# Side-chain replacements in a minibinder against polyhydroxyalkanoic acid synthase

The binding site on bacterial polyhydroxyalkanoic acid synthase posed a problem of mixed chemistry. Its leucine, isoleucine and phenylalanine side chains, mostly on helices, lay alongside arginine, lysine and glutamine and a loop containing proline and glycine. A binder had to shield the nonpolar surface from water while leaving the polar groups either solvated or paired.

Target sequence: MPAISIKRRHKLDHKKAKAAAEKIARDLNKRFDLAYKWEGDHIAFERPGLSGSMHVGKTDVRLDVELSFLLFALKGPIEQQINKELDALFGKA

Starting sequence of the 65-residue minibinder: SGEAEAQALRQALISFRRAAIAALRSGKYKDPKKLRDAYELSVKLLYFFLRKAERKAARERAERQ

Predicted complex (target, then binder):
């Protein structure tokens, strides 16, 4: 069961939505050395301590994140930061 | 407030350092390299959020000026 699970409606065309999702992935890779790769319409993230996926649908985006026990106390701040990033790129829920 | 957020994050950092050191020294985890890597990520995230809170606190002080 993922520690963080967010679904967000969006009104971008699908191409722009994927570009926005990749911008988030590139920023996370740069800041936290969080490797990512595309698998169809999903971006998969992985490193020890944190993994997850972001599915970029035509009308929504879904993000699931697994956190190690060390990161669980930071679940709130992480989730808040994620929502802030999603708001900036996909619009508020 | 940014000051309150920064204080909470400083306390969290102290607690995480202590707990992580105890976990690494316990030897009960089968993959200690993964635990060490997860600890390093945790510290990076704590400092990232701490710096954000400190900048917010500084802006709030300037606005009260």
């Amino acid at each position: 069961m993922p520690a963080i699970s967010i679904k967000r409606r969006h009104k971008l065309d699908h191409k722009k939505a994927k570009a926005a999702a990749e911008k988030i992935a590139r920023d996370l890779n740069k800041r936290f050395d969080l490797a990512y790769k595309w698998e169809g319409d999903h971006i998969a993230f992985e490193r020890p301590g944190l993994s997850g996926s972001m599915h970029v649908g035509k009308t929504d985006v879904r993000l699931d994140v697994e956190l190690s026990f060390l990161l669980f106390a930071l679940k709130g701040p992480i989730e808040q930061q994620i929502n802030k990033e999603l708001d900036a790129l996909f619009g508020k829920a | 407030s940014g000051e309150a957020e920064a204080q909470a994050l400083r306390q969290a950092l102290i607690s995480f350092r202590r707990a992580a050191i105890a976990a690494l020294r316990s030897g009960k985890y089968k993959d200690p390299k993964k635990l060490r890597d997860a600890y390093e990520l945790s510290v990076k995230l704590l400092y990232f959020f701490l710096r954000k809170a400190e900048r917010k606190a500084a802006r709030e002080r300037a606005e009260r000026q």

All structures and all changes in binding described here came from computation, not measurement. Each mutant was made from, and compared with, the best design up to that point, called the parent.

In the starting model, the binder's second helix supplied most of the interface. Its L41, L45, L46, F48 and F49 covered a surface that included target F32, L71, L74, P77 and I78, while its D37 and K52 formed hydrogen bonds with target R47 and Q81, respectively. From the first helix, binder F16 reached target L70.

## The binder's loop and the contact with target R47

Replacing Y with W at position 29 was predicted to leave binding essentially unchanged. Neither ring made a persistent target contact from this position in the binder's loop, so the larger indole apparently had little to offer. The starting design remained the parent.

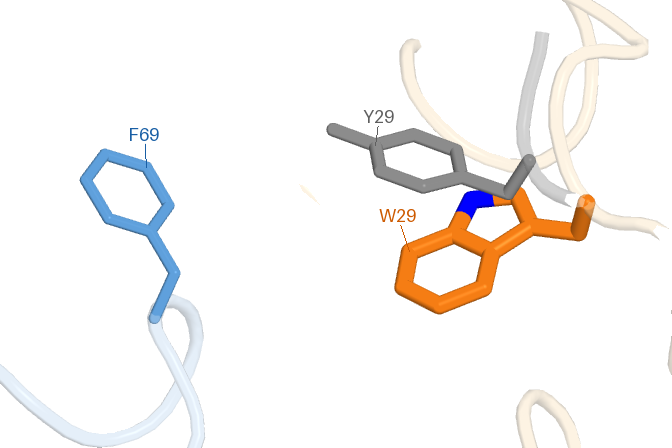
Y to W at position 29 with target F69, showing the old side chain in gray, the new one in orange and the target in blue. Throughout, dashed lines are the polar contacts of just the one model drawn; the text counts only contacts that most of the models share.

It seemed from the prediction that the mutant with D to R at position 37 bound less strongly than the parent. Binder D37, in the second helix, had made a backbone hydrogen bond to target R47 and rested against P48, whereas the mutant could not be placed reliably on the target. Repulsion between the arginines was conceivable in this parent, but no dependable structure supported that explanation. D37 was retained.

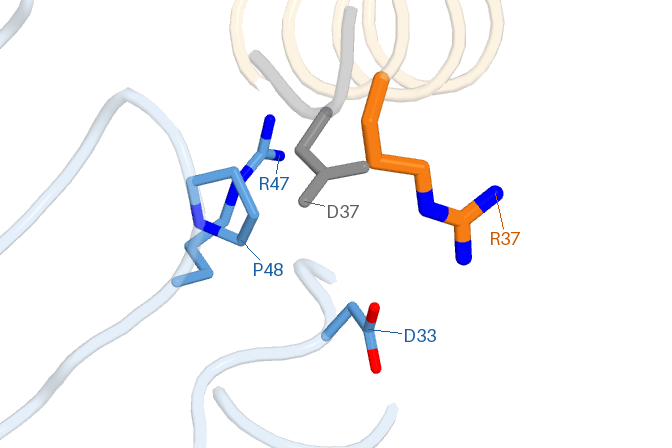
D to R at position 37, with target D33, R47 and P48.

## The second helix over the nonpolar surface

With F to E at position 48, the computed affinity was seemingly lower than the parent's. Binder F48 had lain against target R31, F32 and Q81, and no trustworthy binding geometry emerged for the mutant. Glutamate might in principle have paired with target R31, but that possibility apparently did not make up for the lost aromatic surface.

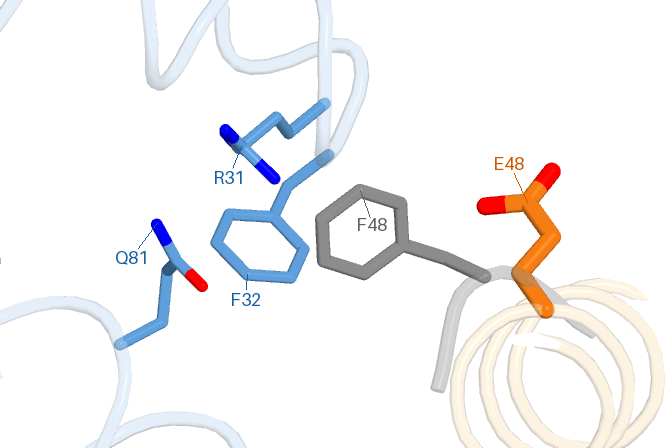
F to E at position 48, with target R31, F32 and Q81.

Together, S to R at position 42 and F to H at position 48 weakened predicted binding. Binder S42 had only grazed target L70, L71 and L74, while F48 had covered R31, F32 and Q81. The mutant's placement was uncertain. A long, charged side chain among leucines and a more polar ring beside target F32 were both plausible liabilities, but their effects could not be separated.

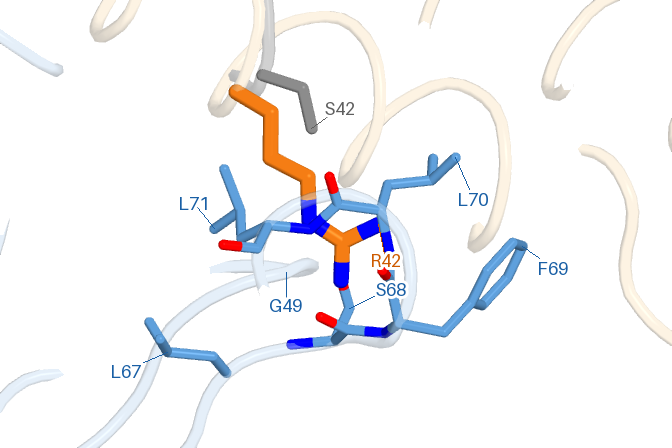
S to R at position 42, with the mutant superimposed on the parent's pose and target G49, L67, S68, F69, L70 and L71 drawn.

The mutant with L to F at position 45 seemed, as modelled, to bind about as strongly as the parent. The ring kept the leucine's contacts with target F32 and L71 and also reached L50 and I78. Elsewhere, binder S42 settled against target L71, and binder K44 met target F32 and no longer sat close to the like-charged R47. This wider contact brought no clear predicted benefit, and L45 stayed.

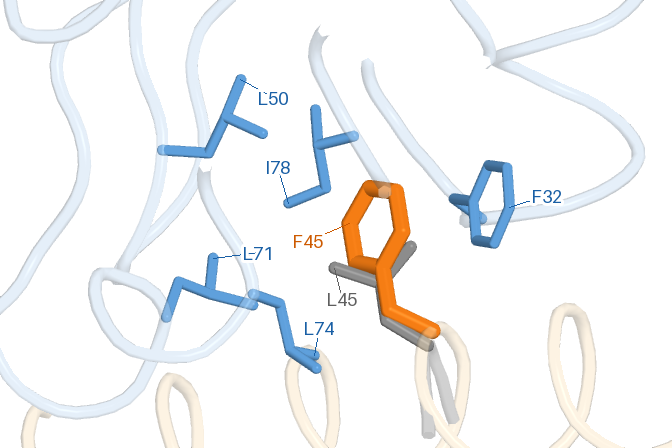
L to F at position 45, with target F32, L50, L71, L74 and I78.

For Q to Y at position 7 combined with F to E at position 48, predicted affinity appeared lower than the parent's. Binder Q7, in the first helix, had no lasting target contact, and the mutant yielded no reliable complex. Because the glutamate had already been unfavorable alone, removing the ring from target R31, F32 and Q81 was a sufficient explanation. The tyrosine's own effect remained unknown.

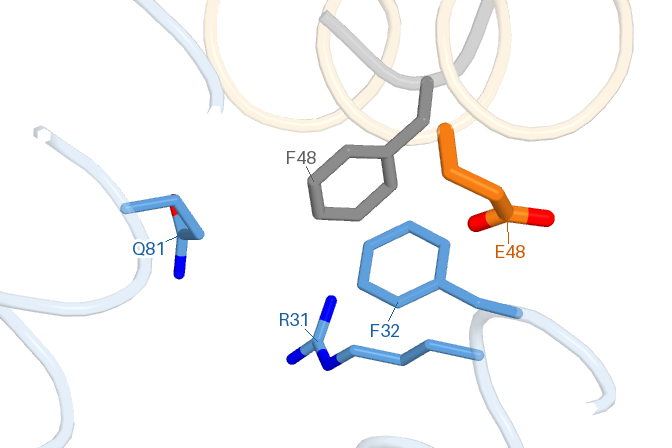
F to E at position 48 in the double mutant, with target R31, F32 and Q81.

The paired replacements L to H at position 41 and L to Y at position 45 were predicted to weaken binding. Both leucines had touched target F32, with binder L41 also meeting target R47 and binder L45 meeting target L71. The new contacts could not be assigned with confidence. Each replacement brought a polar group toward a largely nonpolar surface, where shedding water may have been costly, but neither was tested alone.

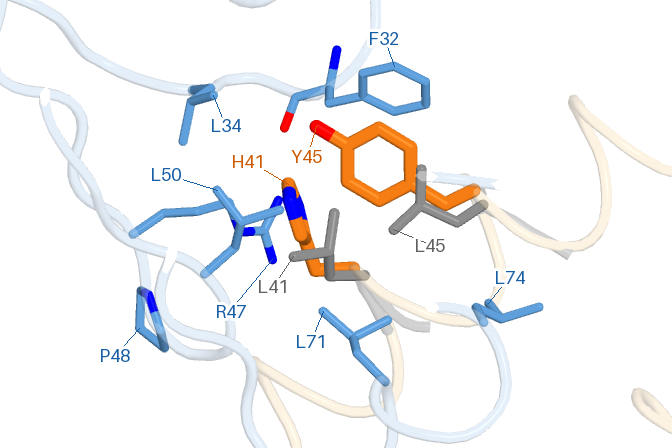
L to Y at position 45 and L to H at position 41, superimposed on the parent's pose, with target F32, L34, R47, P48, L50, L71 and L74.

It appeared that the mutant with F to V at position 48 bound less strongly than the parent in the calculation. No dependable arrangement replaced the one in which the ring had met target R31, F32 and Q81. Valine is nonpolar but short, and its branching suits helices poorly, so the result suggested that hydrophobicity alone was not enough here.

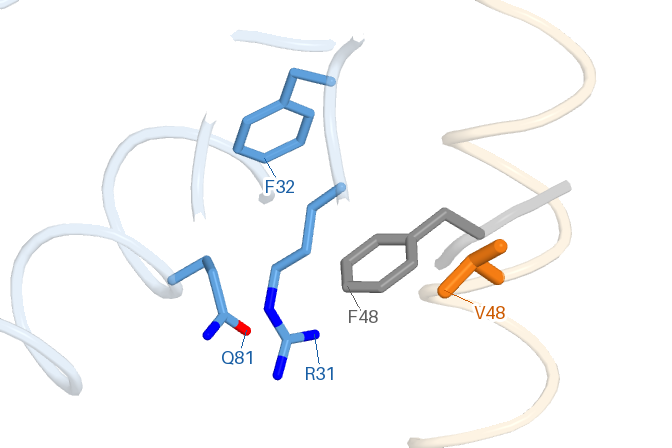
F to V at position 48, with target R31, F32 and Q81.

Seemingly, L to I at position 46 gave about the same predicted affinity as the parent. Both isomers leaned on target L74, consistent with a position indifferent to moving a branch at constant volume. The starting design was still the parent.

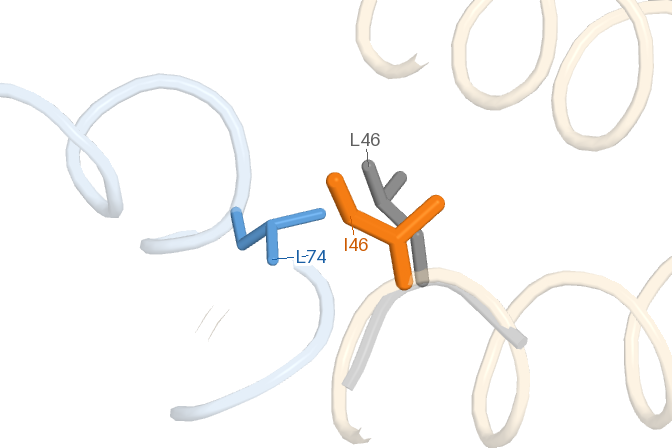
L to I at position 46, with target L74.

Replacing L with V at position 46 strengthened predicted binding. The smaller side chain still met target L74, while binder K44 gained contact with target F32 and binder K52 lost its hydrogen bond to target Q81. Since isoleucine had made little difference, reduced volume was a likelier cause than branching, perhaps because it let the helix sit more comfortably. This mutant became the parent.

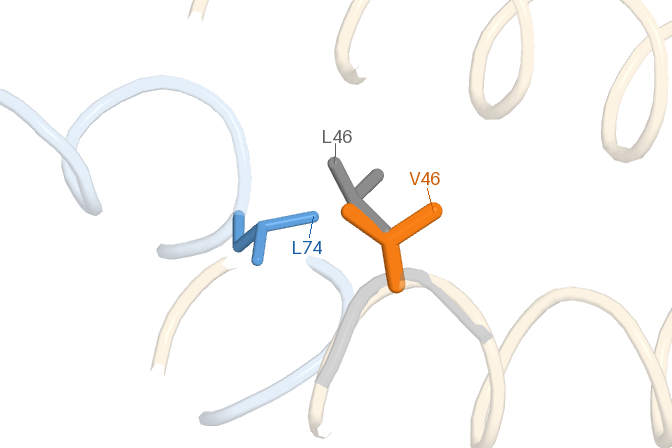
L to V at position 46, with target L74.

## Both helices around target L70 and L71

The mutant with A to Y at position 38 seemed, by prediction, to bind far less strongly than the parent. Binder A38, in the second helix, had lightly brushed target P48, G49, S68 and L70, and the mutant had no well-defined position on the target. The alanine probably occupied a close approach between the two chains with no room for a phenol ring, so its light contact need not have meant empty space. A38 was kept.

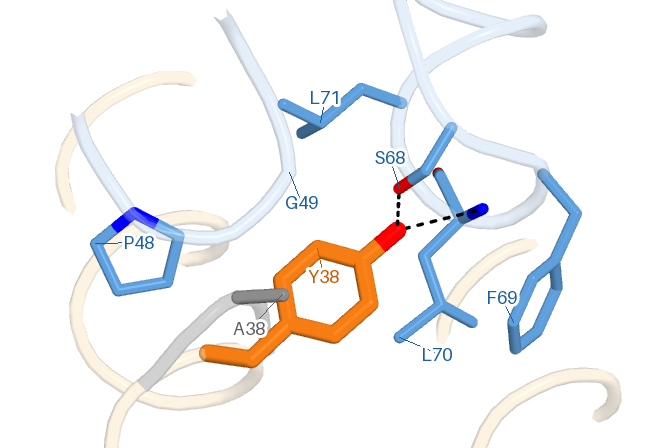
A to Y at position 38, with target P48, G49, S68, F69, L70 and L71.

With A to Y at position 20 and V to G at position 46, the computed affinity was seemingly far higher than the parent's. In the first helix, Y20 only skimmed target L70 in this model, as the alanine had, while G46 retained just a trace of the valine's contact with target L74. Binder S42 now pressed against target L70 and L71, and binder L45 lost its packing against target L71 and L74.

These shifts suggested that the second helix had reseated. Glycine extended the trend toward smaller residues at position 46, despite its usual cost to helix stability, but neither replacement was isolated and the gain belonged to the pair. Both were carried forward in the new parent.

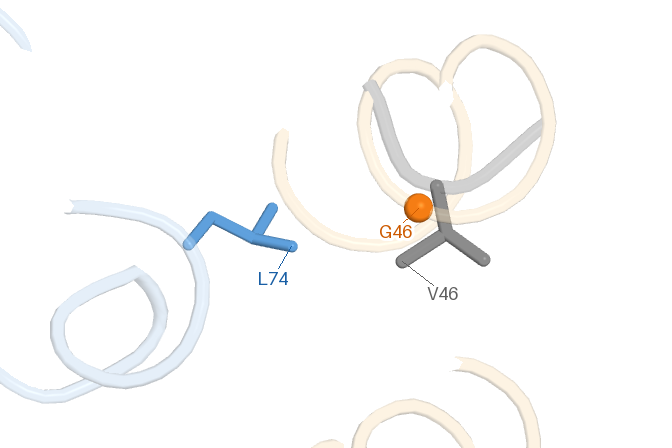
V to G at position 46, with target L74.

Replacing L with F at position 41 was predicted to weaken binding. In this parent, binder L41 fitted against target F32, R47, L50 and L71. Phenylalanine preserved the other contacts but lost F32, suggesting that a flat, rigid ring matched this space less well than a branched aliphatic chain. The leucine was retained.

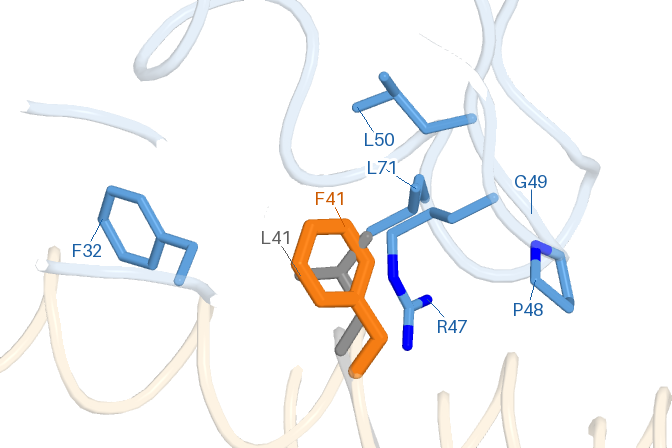
L to F at position 41, with target F32, R47, P48, G49, L50 and L71.

It seemed that the mutant with F to N at position 16 bound more strongly than the parent in the model. From the first helix, F16 had covered target L70, A73 and L74. Asparagine gave up A73 and L74 but stayed against L70 and formed a hydrogen bond to its backbone. A short amide can satisfy an exposed main-chain group, and that directed interaction may have outweighed the lost nonpolar contact. This mutant became the parent.

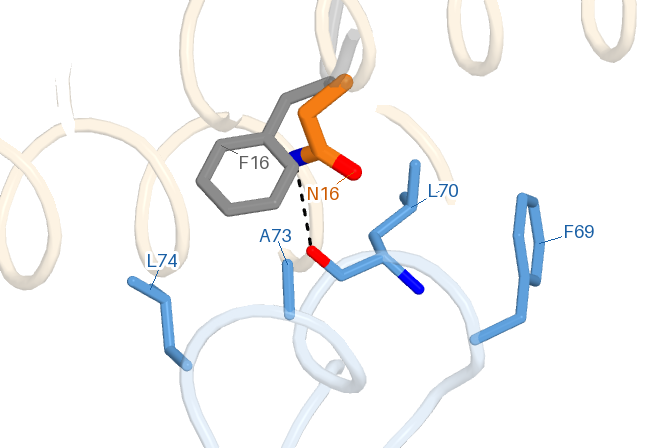
F to N at position 16, with target F69, L70, A73 and L74.

## The interface margins at target P48 and Q81

For D to R at position 37, now made in this parent, predicted affinity appeared about the same. Arginine preserved both the backbone hydrogen bond to target R47 and the contact with P48, and a main-chain bond can survive a reversal of side-chain charge. The same replacement had been unfavorable in the starting design, so its effect evidently depended on the rest of the binder, although the contacts did not reveal how. It was not carried forward.

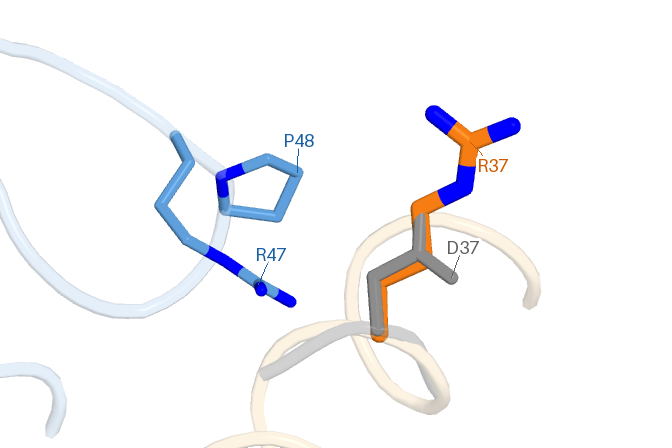
D to R at position 37, with target R47 and P48.

Combining D to N at position 37 with F to L at position 49 left predicted binding about unchanged. Binder N37 kept the aspartate's contacts and added a hydrogen bond to target R47, while L49 held target P77 and Q81 but no longer reached I78. Binder L9, K44 and F48 gained packing against target P77, F32 and R31, respectively, and binder N16 lost its packing against target L70. Binder K52 lost both its hydrogen bond to target Q81 and its proximity to the like-charged K84. Gains and losses may have cancelled, or each replacement may have mattered little. The parent was kept.

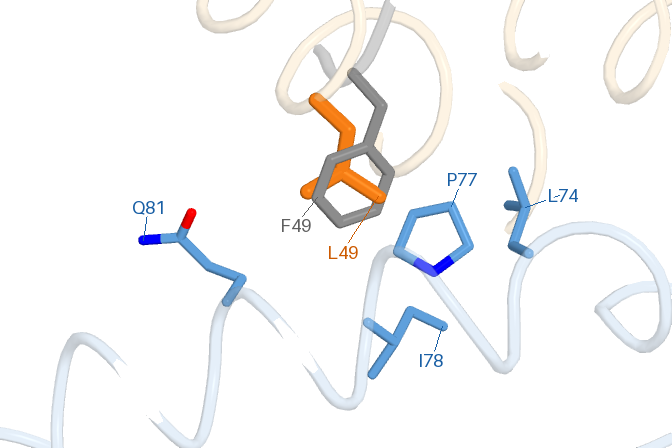
F to L at position 49, with target L74, P77, I78 and Q81.

The mutant with K to M at position 34 seemed, as computed, to bind about as strongly as the parent. Binder K34, in the second helix, had rested on target P48, which methionine only brushed. Neither the charge nor the closer contact appeared important, and the replacement was not adopted.

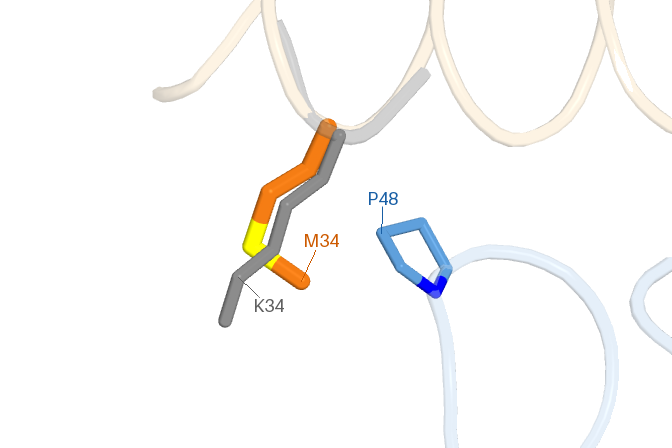
K to M at position 34, with target P48.

## The interface as a whole

The best design carried F to N at position 16, A to Y at position 20 and L to G at position 46, the last by way of valine. It was predicted to bind far more strongly than the starting design, and its interface was modelled with confidence.

Final sequence: SGEAEAQALRQALISNRRAYIAALRSGKYKDPKKLRDAYELSVKLGYFFLRKAERKAARERAERQ

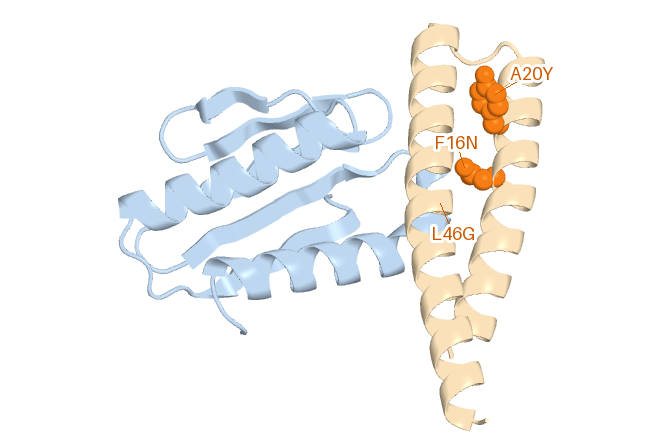
The final complex, with the target in pale blue, the binder in pale orange and the side chains that differ from the start as orange spheres.

The predictions favored a nonpolar face on the binder's second helix, with L41 against target F32, R47, L50 and L71, L45 against F32 and I78, and F49 against P77, I78 and Q81. Leucine was preferred to phenylalanine at position 41, whereas position 45 accepted either, and leucine was tolerated at position 49 alongside N37. Phenylalanine fared best at position 48 in the starting design, although it was not among the steady contacts of the final model.

Around target L70 and L74, the predictions favored small binder residues and a well-placed polar group: alanine at position 38, valine or, together with Y20, glycine at position 46, and asparagine at position 16 to bond with the target backbone. In the final model, binder Y20 lay against target L70, S42 against target L71, and Y29 and L35 against target F69. Binder positions 34 and 37 were permissive in that design.

The predictions argued against bulk at position 38 and against a short or acidic side chain at position 48. Less certainly, because the evidence came from double mutants, they also disfavored arginine at position 42 and polar rings at positions 41 and 45.